# Nanobody design against a Pseudomonas fluorescens gp53-like domain

This site poses a problem of mixed chemistry. Hydrophobic side chains on its strands lie near acidic residues and exposed backbone, so a binder has to cover the greasy surface while supplying partners for the polar groups it buries. The target is a gp53-like domain-containing protein from Pseudomonas fluorescens, and the binder is a nanobody (VHH). Nothing here is measured: all structures and outcomes are computed predictions.

Target sequence: MAANGWRLDKATGLLEQWGSGFCGAESTSAAIDFPTPFAEVYNCFGNKVTPNNQDNDGNASGALAISATQYQLFNDSFTFGATIHWRALGKAPGY

Starting nanobody: EVQLVESGGGLVQAGGSLRLSCVASGISISRSLLAWYRQPPGNERDWVATIFRSSTNYADSVKGRFTVSRDNAKNTLYLQMNSLEPEDTATYYCWDFYHRIWGQGTLVTVSS

Numbering is sequential along each chain, with no antibody scheme. At the start, the binder's CDR2 lies along target E26 to S29 and reaches Q72 and D76. Binder L33 and F97 cover target L64, I66 and F74, while framework residues Y37 and W47 also meet target I66. Each mutant is made from and compared with the template, the best design so far.

## 1. S55T/F97I

When you put S55T/F97I into the binder, predicted affinity for the target falls sharply. In the template, binder S55 touches target S27 and hydrogen-bonds to T28, while CDR3's F97 rests against target L64 and I66. The mutant has no reliable pose. Threonine's extra methyl may crowd the contact, or isoleucine may cover less surface than the ring.

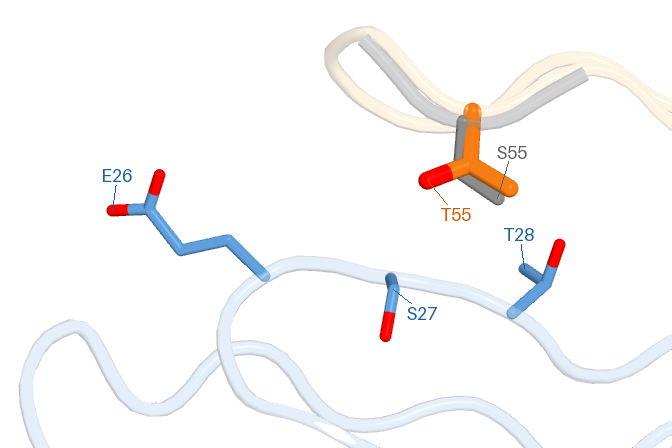
S55T near target E26, S27 and T28, with the old side chain gray, the new one orange and target residues blue. The close-ups each come from a single predicted structure, whose polar contacts are dashed; a bond that most other predictions lack is treated as absent in the text.

## 2. L33I/R53S/N57G

The L33I/R53S/N57G mutant's engagement with the target likely fades badly, and its placement is uncertain. CDR1's L33 normally covers target L64 and F74. Binder R53 forms a salt bridge with target D76, and N57 hydrogen-bonds to target T28 and the S29 backbone. Serine has no charge and glycine no side chain, so lost polar contacts are a plausible cause.

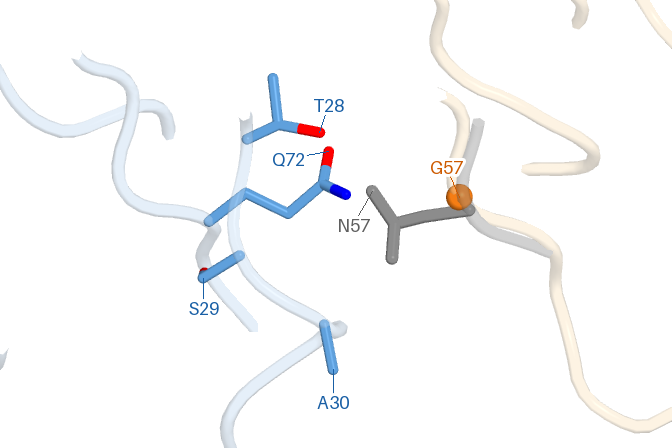
N57G near target T28, S29, A30 and Q72.

## 3. T50Q/F52S

Against the template, T50Q/F52S is predicted to lose heavily on affinity. Binder T50 hydrogen-bonds to target Q72, and F52 lies across target S27, T28 and D76. With no trustworthy pose, we can only infer that serine leaves a gap or that glutamine is too long for threonine's place.

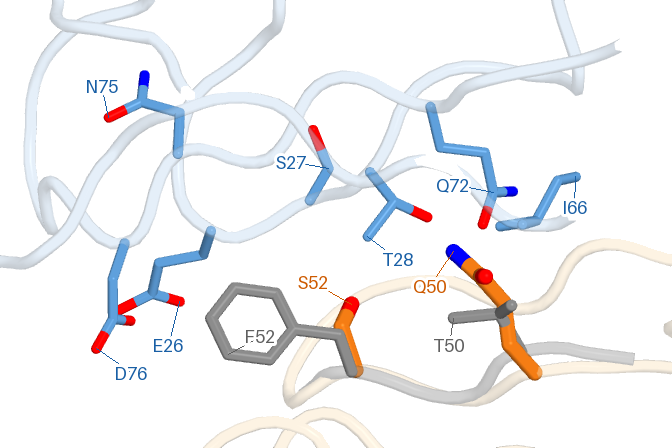
F52S/T50Q laid onto the template's pose, near target S27, T28, Q72 and D76.

## 4. F52Q/R53S/N57S

When you put F52Q/R53S/N57S into the binder, modelled affinity drops steeply and no dependable complex emerges. CDR2 gives up the ring over target S27 and T28, the charge facing target D76, and the amide that bonds to target T28 and S29. Any of these losses could be responsible.

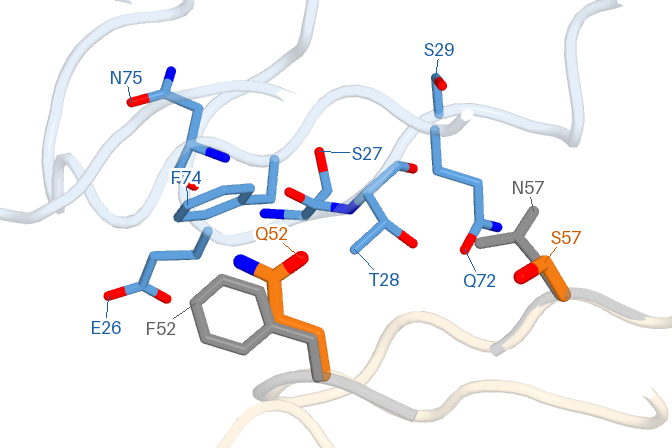
F52Q/N57S laid onto the template's pose, near target S27, T28 and S29.

## 5. T50D/F97Y

The T50D/F97Y mutant's engagement likely weakens greatly, leaving its position unresolved. Aspartate brings a charge to where binder T50 meets target Q72, and tyrosine adds a hydroxyl to the ring beside target L64 and I66. Either group could be costly to bury without a suitable partner.

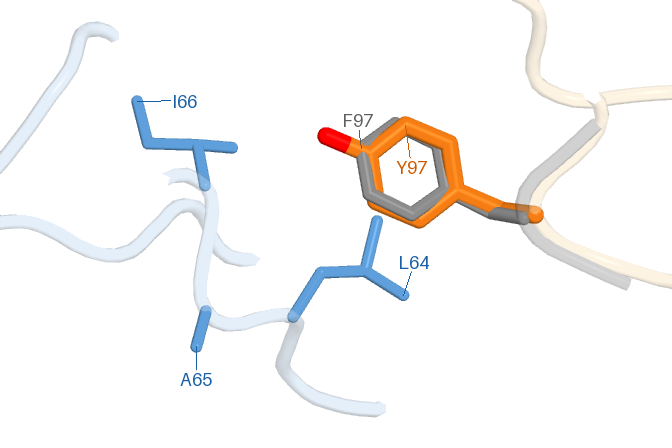
F97Y laid onto the template's pose, near target L64, A65 and I66.

## 6. I29V/S54R/N57H

Against the template, I29V/S54R/N57H wins on predicted affinity. Binder S54 has no lasting target contact, but R54 forms a salt bridge with target E26. Binder H57 retains asparagine's hydrogen bonds, adds one to the target T28 backbone, and lays its ring against T28, S29 and A30. Binder position 29 stays out of the interface. Both CDR2 edits plausibly help, though neither is tested alone. This mutant becomes the template.

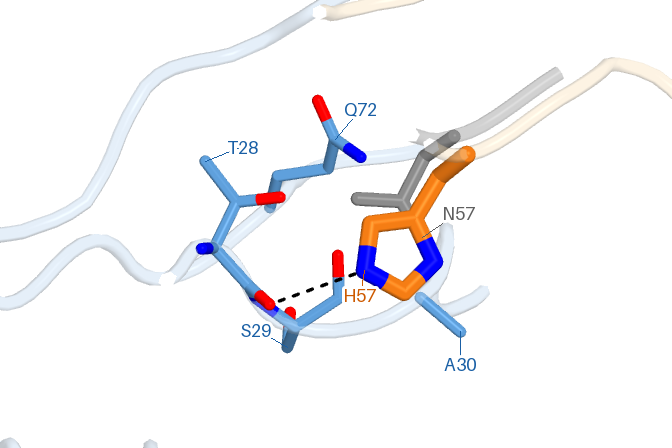
N57H near target T28, S29, A30 and Q72.

## 7. F52W/F97Y

When you put F52W/F97Y into the binder, expected affinity falls a long way, and the pose becomes unreliable. Binder F52 fits among target S27, T28, F74 and D76, where tryptophan may be too large. Tyrosine at binder 97 again brings a hydroxyl toward target L64 and I66, so aromatic character alone seems insufficient.

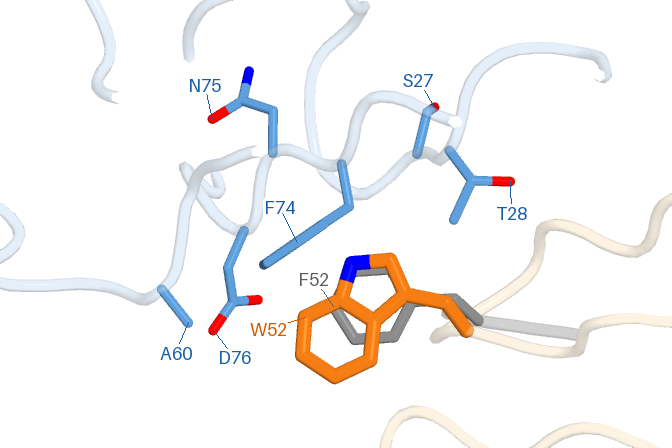
F52W near target S27, T28, F74 and D76.

## 8. L33V/F97Q

The L33V/F97Q mutant's engagement likely fades severely, with no convincing binding orientation. Binder L33 and F97 together cover target L64, I66 and F74. Valine is shorter and glutamine is polar, so the pair probably covers this hydrophobic patch poorly.

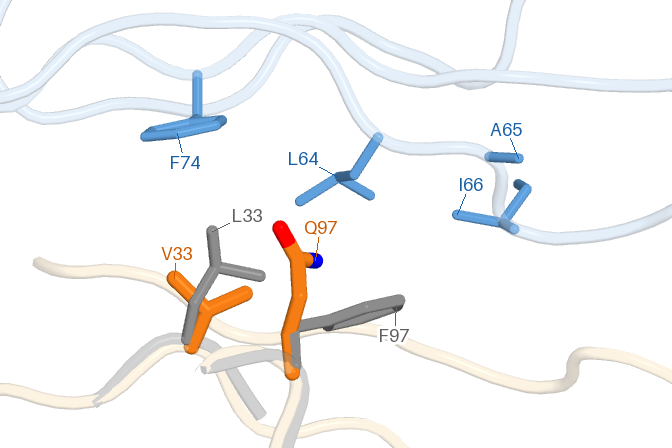
F97Q/L33V laid onto the template's pose, near target L64, I66 and F74.

## 9. L33K/F52W

Against the template, L33K/F52W loses by a wide margin on computed affinity and cannot be placed with confidence. Lysine puts a charge where leucine meets target L64 and F74, neither of which can balance it. Tryptophan may also crowd the space beside target T28 and D76.

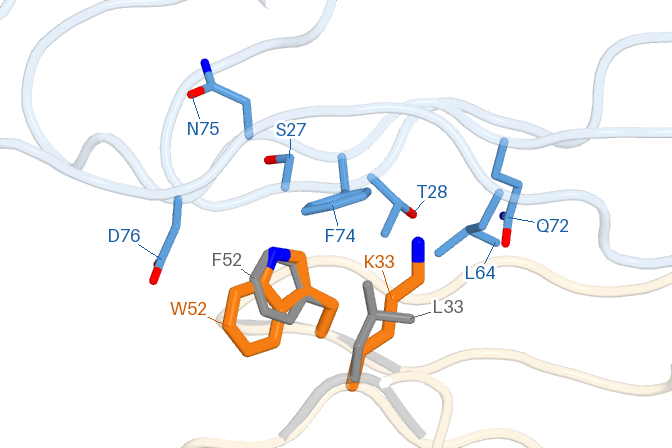
F52W/L33K laid onto the template's pose, near target T28, L64, F74 and D76.

## 10. F52R/S55H

When you put F52R/S55H into the binder, predicted affinity plunges and no clear pose remains. Arginine might seem suited to target D76, but it replaces a ring that also contacts S27, T28 and F74. Histidine may be too bulky where binder S55 bonds to the target T28 backbone.

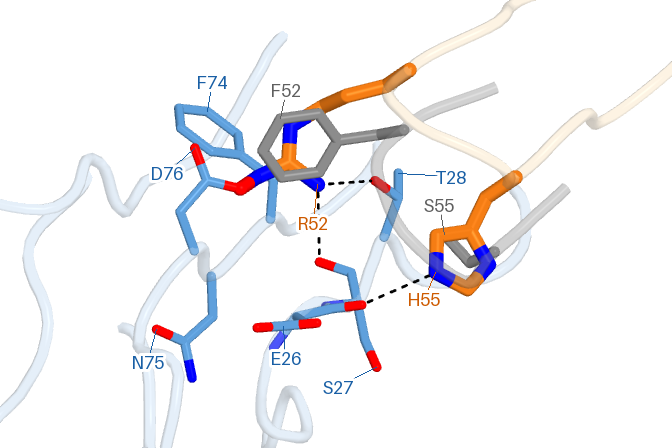
F52R/S55H near target E26, S27, T28 and D76.

## 11. L33K/R53M/Y98F

The L33K/R53M/Y98F mutant's engagement likely diminishes greatly, and the model finds no credible arrangement. Lysine again replaces the leucine facing target L64 and F74, while methionine cannot form binder R53's salt bridge with target D76. Binder Y98 only grazes target F74, making its edit the least likely cause.

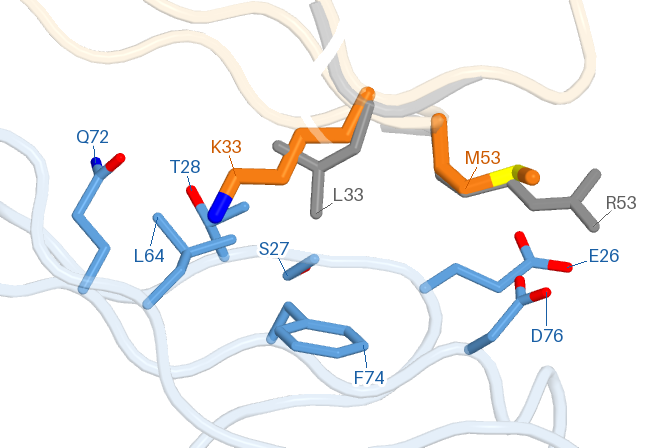
R53M/L33K laid onto the template's pose, near target E26, L64, F74 and D76.

## 12. T56A/H57N/H99Y

Against the template, T56A/H57N/H99Y is predicted to lose on affinity. Binder positions 56 and 99 make no persistent target contact before or after. Binder N57 hydrogen-bonds along target T28 to A30 and still touches A30, but lacks histidine's close fit against T28 and S29. That lost coverage may outweigh the new bond to the A30 backbone.

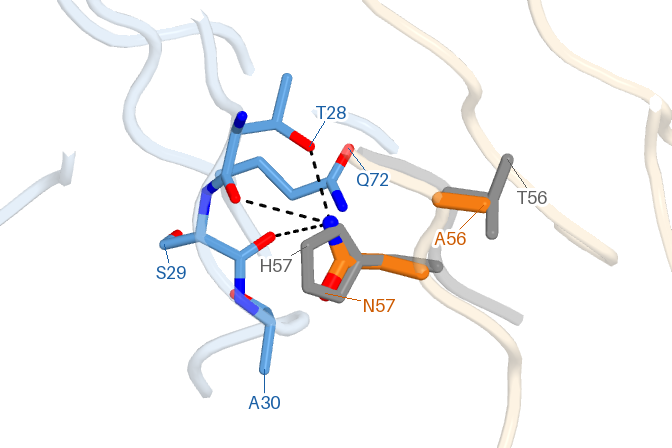
H57N/T56A near target T28, S29, A30 and Q72.

## 13. R53K/R100N

When you put R53K/R100N into the binder, predicted affinity rises. Binder K53 preserves the contact with target E26 and the salt bridge with D76, while position 100 stays clear of the target.

Elsewhere, binder R54 gains a hydrogen bond to the target F78 backbone, W95 meets target L64, and F97 trades target I66 for F74. Binder H57 loses its bond to the target T28 side chain. The interface seems to resettle, though the edited residues' own contacts do not explain the gain. Both edits enter the template.

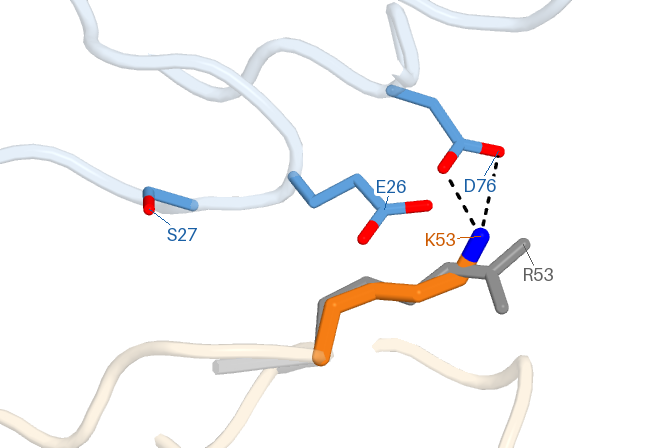
R53K near target E26, S27 and D76.

## 14. L33I/Y98K

The L33I/Y98K mutant's engagement with the target likely intensifies. Binder L33 contacts target T28, L64 and F74, whereas I33 keeps only F74. Binder Y98 brushes target A60 and F74, and K98 makes no sustained contact. These reduced contacts do not account for the improvement. Isoleucine is tolerated here, which suggests that the other edits cause the loss in mutant 2. This mutant becomes the template.

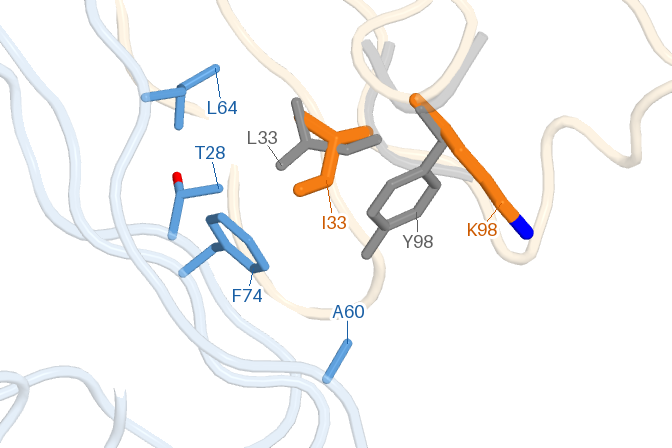
L33I/Y98K near target T28, A60, L64 and F74.

## 15. K53R/H57N

Against the template, K53R/H57N loses on modelled affinity. Binder R53 makes the same contacts with target E26 and D76 as lysine. Binder N57 hydrogen-bonds to target T28 and the S29 and A30 backbone, but gives up the ring's surface contact with them. As in mutant 12, that coverage appears valuable, though the arginine may also contribute to the loss.

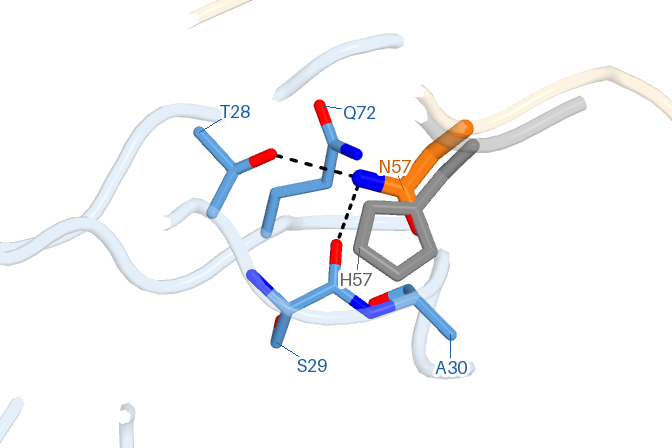
H57N near target T28, S29, A30 and Q72.

## 16. F52L/S55T

When you put F52L/S55T into the binder, predicted affinity falls sharply. Binder L52 retains target E26, S27 and D76 but loses T28. Binder T55 hydrogen-bonds to target E26, where serine bonds to T28.

The whole pose shifts. Binder I33 moves from target F74 to D76, and W47 leaves target A31. Binder Y37 loses its bond to the target I66 backbone and meets L64 and Q72 instead. Even these conservative edits seem to put the surfaces out of register.

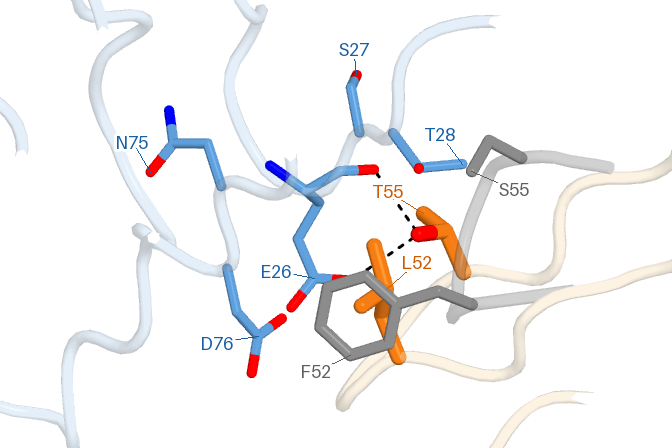
F52L/S55T near target E26, S27, T28 and D76.

## 17. F52K/H57Y

The F52K/H57Y mutant's engagement likely fades drastically, with its docking left in doubt. Lysine lacks the flat face that binder F52 presents to target E26, S27, T28 and D76. Tyrosine keeps a ring at binder 57, but probably cannot reproduce histidine's bonds to the target T28 and S29 backbone.

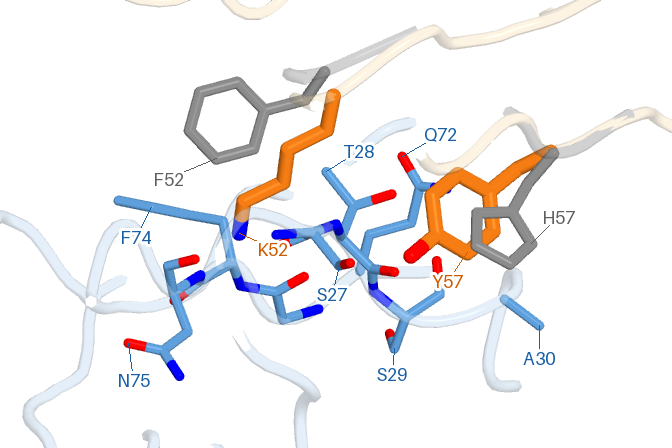
F52K/H57Y laid onto the template's pose, near target S27, T28, S29 and A30.

## 18. I33G/S55F

Against the template, I33G/S55F is predicted to lose heavily on affinity, and no pose is well supported. Glycine removes the binder side chain covering target F74. Phenylalanine removes the hydroxyl that bonds to target T28 and adds bulk to what is probably a tight space.

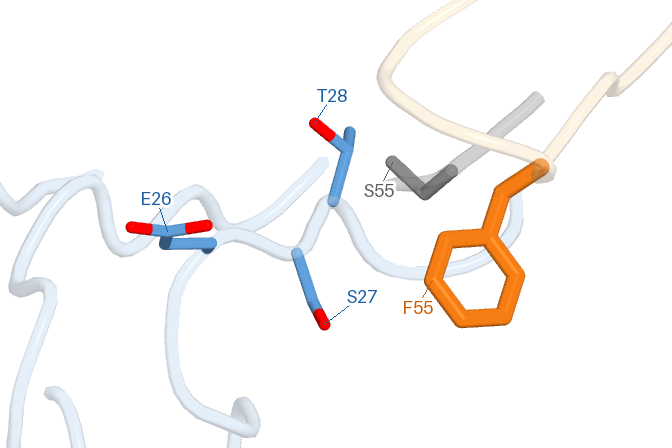
S55F near target E26, S27 and T28.

## The final design

Mutant 14 is the best overall, carrying I29V/L33I/R53K/S54R/N57H/Y98K/R100N. It is predicted to bind far better than the starting nanobody, with a confidently modelled interface.

Final nanobody: EVQLVESGGGLVQAGGSLRLSCVASGISVSRSILAWYRQPPGNERDWVATIFKRSTHYADSVKGRFTVSRDNAKNTLYLQMNSLEPEDTATYYCWDFKHNIWGQGTLVTVSS

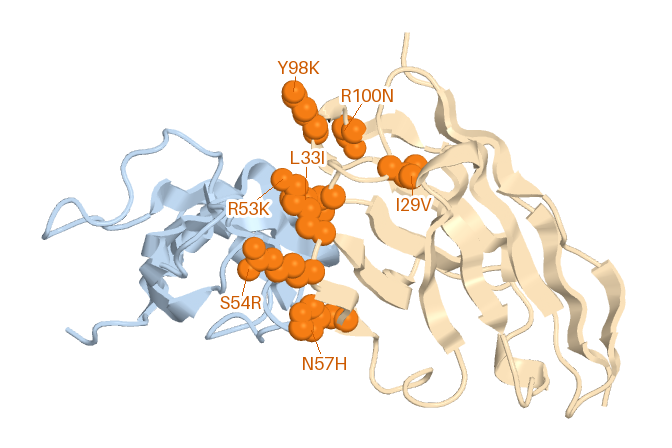
The final complex, with the target pale blue, the binder pale orange and side chains that differ from the start as orange spheres.

## What this target wants

Every mutant combines edits, so preferences at single positions are inferences. The predictions favor a CDR2 closely matched to target E26 through A30. That means phenylalanine at binder 52, positive charges at 53 and 54 facing target D76 and E26, a small serine at 55 bonding to target T28, and histidine at 57 for both backbone bonding and surface coverage. Threonine at binder 50 partners target Q72.

Over target L64 and F74, the predictions favor isoleucine or leucine at binder 33 and phenylalanine at 97, supported by W95. Binder Y37 and W47 cover target I66, although no edit tests them.

The predictions argue against replacing binder F52, F97 or T50, enlarging S55, removing the charge at 53, or putting a charged or smaller side chain at 33. Every mutant with one of these changes fares far worse than its template in the model.